A binder at this site had to cover a broad, greasy patch of helix side chains while accommodating the serines, lysines and exposed backbone around its rim. The target was a condensation domain-containing protein from Cyanophyceae, and the starting design was a helical minibinder of 77 residues. All structures and binding outcomes described here were computed, not measured.

Target sequence: MKTIIREPSISIPESLFIHKVYWLNQLAGELPETNIITDYLRPEVYQGRNKAMPAASYAIAFEFSDSLSQAVIQLSNNSYLSIYLLLLTAFEILMQKYTGNNDLIVGIPSYQSVVGNEGVINQVLPLRLDVNSKFTVKELLLQVKENVISAYTHQNYPLDELLCELLNIPQSANRCSIYDIVILLENIHDQNCCRELNNDLKVSFVVDGSVIKGEIEYSQSLFKDDAIAQLLDNILMLLNL

Starting binder: ERTLEEVFKSFVRFLRRHGKYDDFDDDSDSDDSVEKFVEALREALEDGDFDEDEVLLLIVFFAAVGRNFSRFREFYR

Backbone model:
């Protein structure tokens, strides 16, 4: 059960206060390190750019077979949200195995019901999950669904300032986020919404007709090619090859 | 209800019990191998040994491990 924080000295609209309490409760306690170990130190950016250093990025494309794609789509009743929740859950299980940690945070893009980019306060939301192989499949899927929907419900809160405050880092740093990986489905998310937030990895899926396709994007400035090949060997062989 | 780990192990046992375990030693991209995997899960669902959420997660996870049965069966071993 999360503690509700009272802030009587700040004149905050009630909807903003409710959102703030949600995020403080969701991110309470010791924050997990859902870190991909990089070969290079992450660059610090002191000039106020939302700053990826200029760096080459690589993308590796993959797709599910026609038969697997059709099975997933049919069993999900053609629901893009259900497909996203399943893909997200599978990836979280892989991350738990890779890291050994049950308490995981990944990034998910904000919900696209807001027209264009006007009124979009956050491009990416932190999603915190307890991924434990001792949970039933139903318990895990329900947690993922509830946490995604709750994050969307509270997405209209300025998280950048809060996240940097929780992490005790300056907002000018190139890493003000508590997640290294963003996972998205292009059918319900704007793939361009997180281009200015260069995380370590971006995993993009799309349902294209009757085929599920994916792409993993990563920055060469953070990884040596041979180390990234080993990391992607584990993830991509689990995802595509 | 079973834990996540128990679901994976139970499906491998289901494949052995129904004489399907050896159908997957070739991890090729062939539609035959994928169809056999999906069919085995459909049978497991119809027999009542697995529910829809379990079947759906297993299908997505099999696709996620690149249709590699060896990686699938060893994930929790």
């Amino acid at each position: 059960m999360k503690t509700i924080i009272r802030e009587p000295s700040i004149s905050i609209p009630e909807s903003l206060f409710i959102h703030k309490v949600y995020w403080l409760n969701q991110l309470a306690g010791e924050l997990p390190e859902t870190n991909i170990i990089t070969d290079y130190l992450r660059p610090e950016v002191y000039q106020g750019r939302n700053k990826a250093m200029p760096a080459a990025s690589y993308a590796i494309a993959f797709e599910f077979s026609d038969s697997l794609s059709q099975a997933v789509i049919q069993l999900s009743n053609n629901s893009y949200l259900s497909i996203y929740l399943l893909l997200l859950t599978a990836f979280e299980i892989l991350m738990q195995k890779y890291t050994g940690n049950n308490d995981l945070i990944v990034g998910i893009p904000s919900y696209q019901s807001v027209v264009g980019n006007e009124g979009v306060i956050n491009q990416v939301l932190p999603l915190r999950l307890d991924v434990n192989s001792k949970f039933t499949v139903k318990e895990l899927l329900l947690q993922v669904k509830e946490n995604v929907i709750s994050a969307y419900t509270h997405q209209n809160y300025p998280l950048d300032e809060l996240l940097c405050e929780l992490l005790n880092i300056p907002q000018s740093a190139n890493r003000c986020s508590i997640y290294d990986i963003v996972i998205l489905l292009e059918n319900i998310h704007d793939q361009n919404c997180c281009r200015e937030l260069n995380n370590d990895l971006k995993v993009s899926f799309v349902v294209d007709g009757s085929v599920i396709k994916g792409e993993i994007e990563y920055s060469q400035s953070l990884f040596k090619d041979d180390a990234i090949a080993q990391l992607l060997d584990n993830i991509l062989m689990l995802l595509n090859l | 209800e079973r834990t996540l780990e128990e679901v994976f192990k139970s499906f491998v046992r289901f494949l052995r019990r129904h004489g399907k375990y050896d159908d997957f030693d070739d991890d090729s991209d062939s539609d035959d191998s994928v169809e056999k995997f999906v069919e085995a899960l459909r049978e497991a669902l119809e027999d009542g040994d697995f529910d829809e959420d379990e079947v759906l997660l297993l299908i997505v996870f099999f696709a996620a491990v690149g249709r590699n049965f060896s990686r699938f069966r060893e994930f929790y071993r």

The first variant put arginine in place of the binder's Thr3, alanine in place of Glu5 and tyrosine in place of Leu57. These had respectively contacted target Lys134 and Phe135, grazed Ser133, and rested on Ile93 and Val137. By the model, the variant was less likely to bind than the start. It had no reliable pose, and no single swap could be blamed.

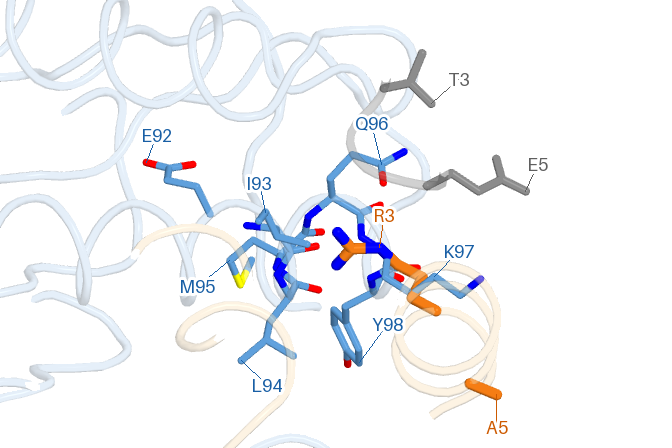
Arginine for Thr3 and alanine for Glu5, overlaid on the earlier pose near target Ile93, Leu94 and Lys97, with old side chains gray, new ones orange and target residues blue. Only one of the repeated predictions is pictured each time, with dashes for its possible hydrogen bonds; some don't hold up in repeat predictions, and the text doesn't count them.

Next came tyrosine in place of Glu1, which lay against target Thr136, and tryptophan in place of Arg71, which touched target Met237 and Leu238 and hydrogen-bonded to the Met237 backbone. The model rated binding less likely and could not place the binder with confidence. Losing arginine's flexible hydrogen-bond donor was one possible cause.

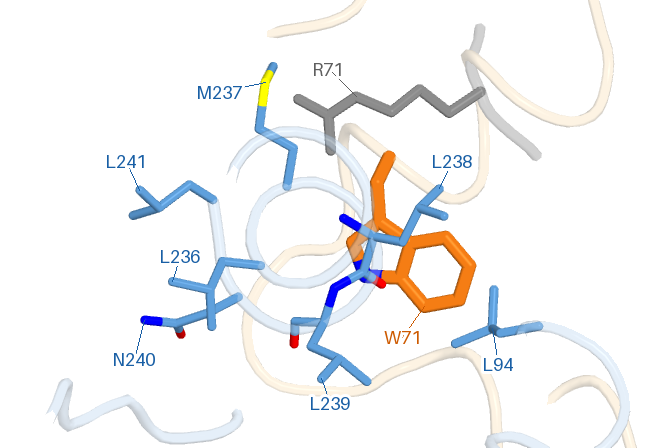
Tryptophan for Arg71, overlaid on the earlier pose beside target Met237, Leu238 and Asn240.

Leucine in place of Glu1 was paired with tyrosine in place of Arg67, a loop residue against target Ser65 and Leu68. The predicted chance of binding hardly moved, so the start remained the working design. Leu1 only brushed target Thr136, while Tyr67 added contact with target Phe64 and hydrogen bonds to the Glu63 and Ser65 backbone. Binder Val65 lost target Leu238, perhaps offsetting those gains.

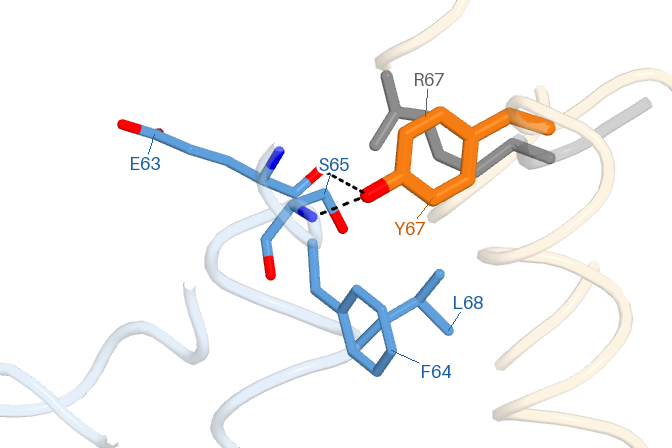
Tyrosine for Arg67, with target Glu63, Phe64, Ser65 and Leu68.

In the binder's third helix, leucine went in place of Ala64 and phenylalanine in place of Val65. The alanine had skimmed target residues 237 to 239, and the valine had rested on Leu238. This variant was far more likely to bind, by the model, and became the working design. In a shifted pose, Leu64 met target Phe64 and Phe205, while Phe65 reached Leu94, Leu232 and Leu236. Together, the larger side chains probably filled hydrophobic space that had been left open.

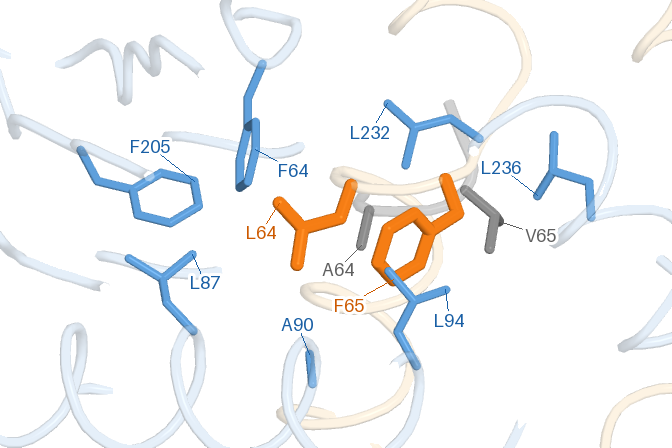
Leucine for Ala64 and phenylalanine for Val65, among target Phe64, Leu94, Phe205, Leu232 and Leu236.

Glutamate was then tried in place of Asp31, a second-helix residue hydrogen-bonded to target Ser67. The model judged binding more likely, and the swap was kept. Glu31 made no consistent target contact at this stage, so the contacts left the gain unexplained, although glutamate generally suits helices better.

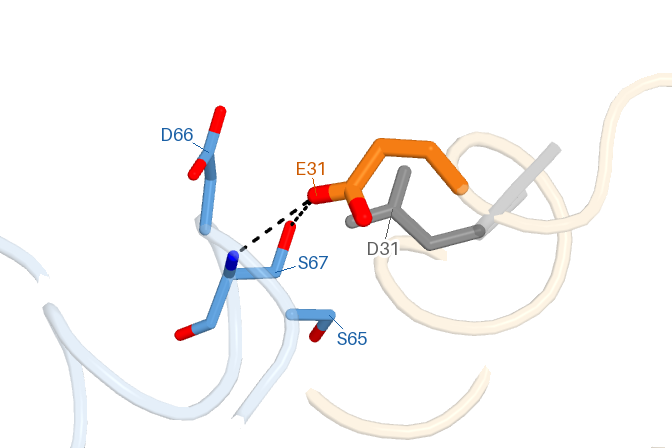
Glutamate for Asp31, near target Ser65, Asp66 and Ser67.

Tryptophan in place of Thr3 changed a loop residue lying against target Lys134. Binding became far less likely by the model, and no dependable pose emerged. The indole may have been too bulky, or the threonine may have helped cap the binder's first helix.

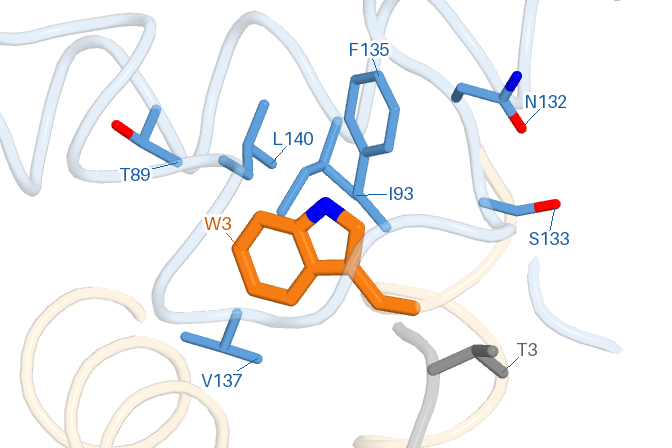
Tryptophan for Thr3, overlaid on the earlier pose near target Ile93, Ser133, Phe135 and Val137.

Another variant carried isoleucine in place of Ala63, which sat against target Phe64 and Leu68, and leucine in place of Arg77, which grazed target Ala56, Ser57 and Gln220. It was predicted to be much less likely to bind, with no trustworthy pose. A branched side chain could have crowded position 63, but that swap was not tested alone.

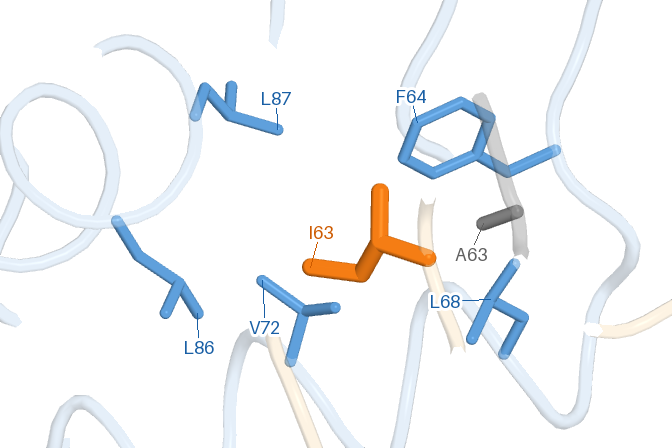
Isoleucine for Ala63, with target Phe64, Leu68 and Val72.

Leucine in place of Glu31, aspartate in place of Glu74 and tyrosine in place of Phe75 came together. Glu31 had no stable partner, Glu74 brushed target Ala59, and Phe75 brushed Tyr58 and Ala59. The modelled likelihood of binding fell sharply. The pose moved and Tyr75 settled on target Asn240, while the other new residues found no lasting contact. The contacts did not single out a cause.

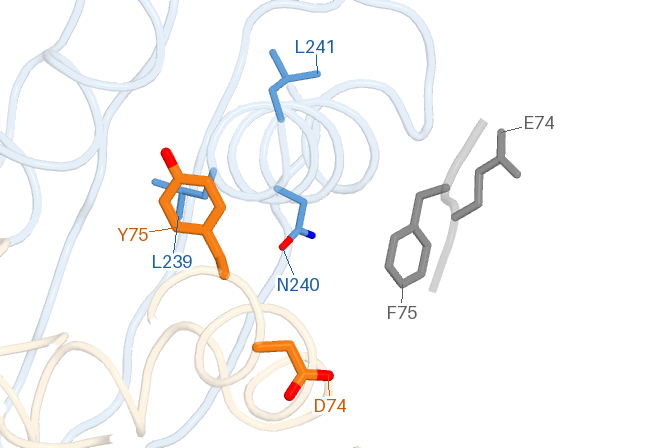
Tyrosine for Phe75 and aspartate for Glu74, with the old binder overlaid on the new pose near target Leu239, Asn240 and Leu241.

Lysine in place of Arg42 altered a second-helix position with no regular target contact. By the model this variant was more likely to bind, and it became the working design. Lys42 lightly touched target Ala71 and Gln74, and binder Glu1 left Thr136. Such small changes offered no clear explanation.

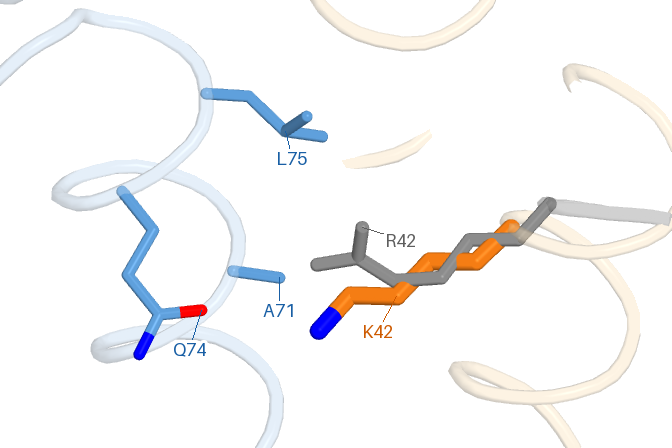
Lysine for Arg42, beside target Ala71, Gln74 and Leu75.

Tryptophan in place of Glu52 and methionine in place of Phe72 changed residues that had made no sustained contact with the target. The model found binding far less likely. Trp52 lay on target Leu75, Met72 stayed clear, and in the altered pose binder Leu4 lost its backbone bonds to target Ser133 and Phe135. Either swap might have disturbed the binder's own fold.

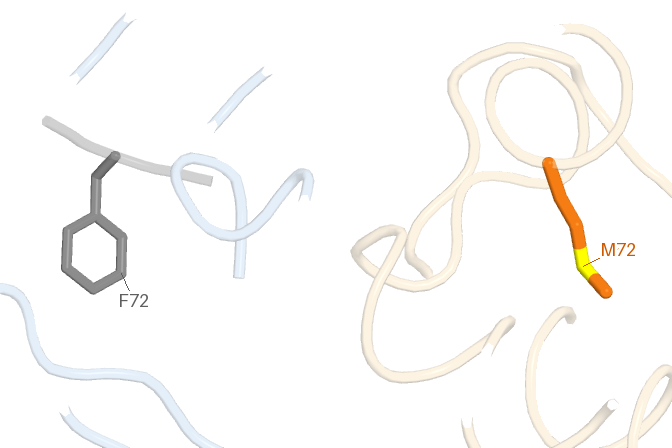
Methionine for Phe72, with the old binder overlaid on the new pose and no target residue close enough to draw.

The next swaps, tyrosine in place of Phe8 and valine in place of Glu74, also involved residues without steady target partners. This variant was less likely to bind, according to the model. Tyr8 reached target Lys97 and Val74 skimmed Ala59, Ile60, Tyr218 and Asp225, while binder Phe65 lost target Leu238. That loss, or valine's poor fit in helices, may have outweighed the additions.

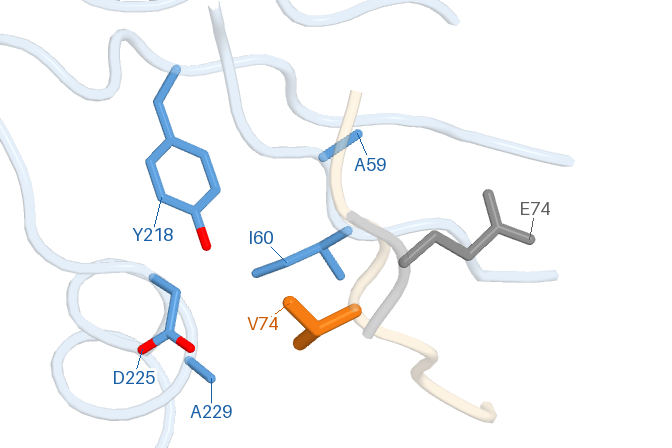
Valine for Glu74, with the old binder overlaid on the new pose near target Ala59, Ile60, Tyr218 and Asp225.

Tyrosine in place of Arg2, alanine in place of Leu41 and glycine in place of Arg67 were tried as a set. Arg2 had just touched target Thr136, and the others had no persistent contact. Binding was more likely by the model, and all three were carried forward. The pose shifted, with Tyr2 bonding backbone to backbone with target Val137, Gly67 grazing Leu68 and Ala41 staying clear. Binder Leu4 moved onto target Val137, and binder Val38 met target Ala71. The set may have let the binder seat better, though the Val137 backbone bond had also appeared in the Trp52 variant and could not alone explain the gain.

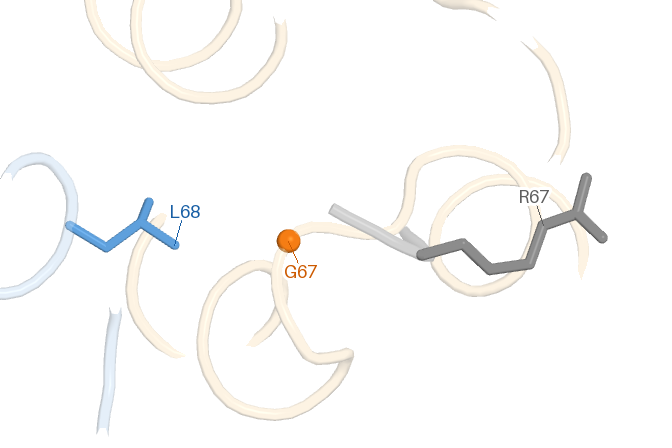
Glycine for Arg67, with the old binder overlaid on the new pose beside target Leu68.

Lysine in place of Ala63 revisited the position against target Phe64 and Leu68. Predicted binding became much less likely. Lys63 kept those neighbors and hydrogen-bonded to the target's Glu63 backbone, but binder Glu31 lost a hydrogen bond it had by then formed with target Ser67. Taken with the isoleucine variant, this suggested a tight hydrophobic spot with little room for bulk or charge.

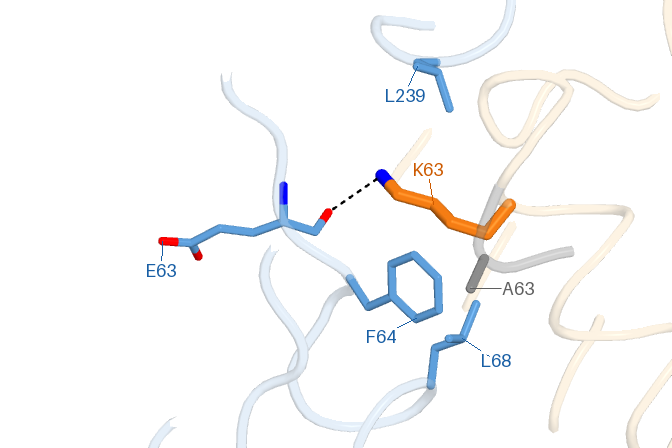
Lysine for Ala63, with target Glu63, Phe64, Leu68 and Leu239.

A further variant had glutamate in place of Tyr2, aspartate in place of Lys42 and arginine in place of Phe65. The old residues had respectively bonded to the target's Val137 backbone, brushed Gln74 and rested on Leu238. The model made this variant far less likely to bind. Glu2 lost the backbone bond, Asp42 had no steady contact, and Arg65 hydrogen-bonded to the Leu238 backbone. Putting a charge among the target's leucines was plausibly costly, though the other swaps could have contributed.

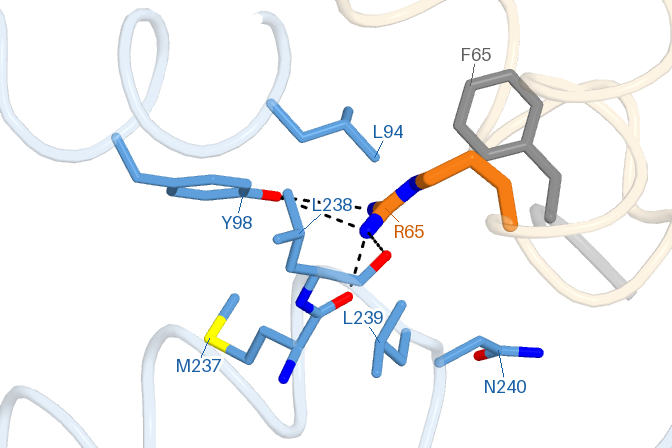
Arginine for Phe65, near target Leu94, Tyr98 and Leu238.

Alanine in place of Leu4 shortened a first-helix side chain lying on target Ile93 and Val137. The variant was about as likely to bind, by the model, and was not adopted. Ala4 only skimmed those residues, but binder Leu57 moved onto Ile93 and may have compensated.

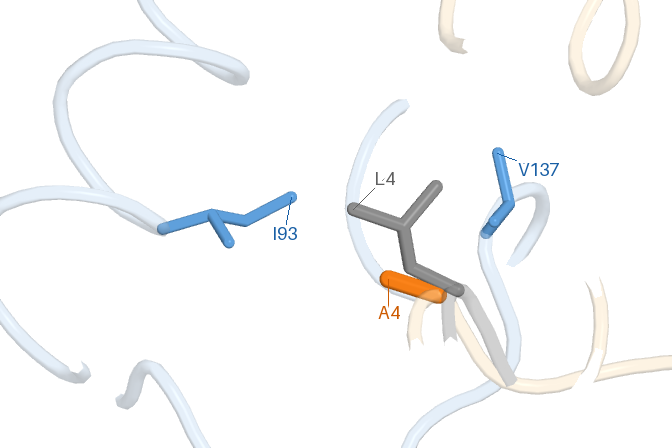
Alanine for Leu4, with target Ile93 and Val137.

The best design overall therefore carried Tyr2, Glu31, Ala41, Lys42, Leu64, Phe65 and Gly67. By the model it was far more likely to bind than the start, and its interface was predicted with confidence.

Final binder: EYTLEEVFKSFVRFLRRHGKYDDFDDDSDSEDSVEKFVEAAKEALEDGDFDEDEVLLLIVFFALFGGNFSRFREFYR

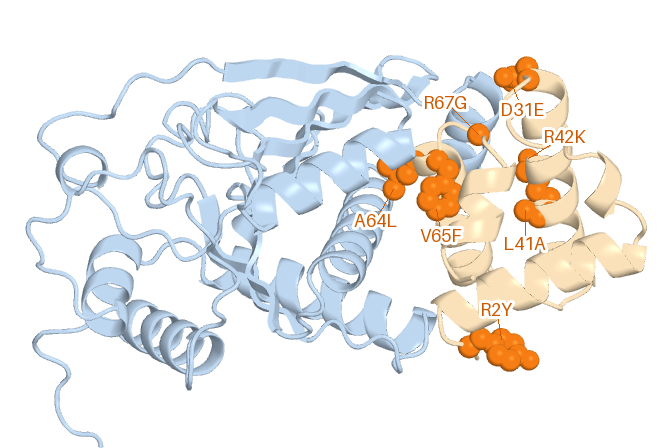
The final complex, with the target pale blue, the binder pale orange and side chains that differ from the start as orange spheres.

The predictions favored a hydrophobic third helix at the center of the interface. Binder Leu56, Leu57, Val60 and Phe61 covered the target surface that included Val72, Leu75, Leu86, Ile93, Leu94 and Val137. The largest gain came from large nonpolar residues placed together at binder positions 64 and 65, finally against target Phe64 and Leu238, while position 63 did best as a small alanine.

At the rim, the predictions favored threonine at binder position 3, glutamate at 31 by target Ser67, and lysine at 42. Binder Arg71 bonded to target Leu238 and Asn240, Phe75 lay on Leu94 and Lys97, and Asp51 formed a salt bridge with Lys138, though none of these was tested alone. Position 4 tolerated a smaller side chain. The predictions argued against bulk at positions 3 and 63, against charge at 63 and probably 65, and against treating a new hydrogen bond or peripheral contact as an improvement in itself.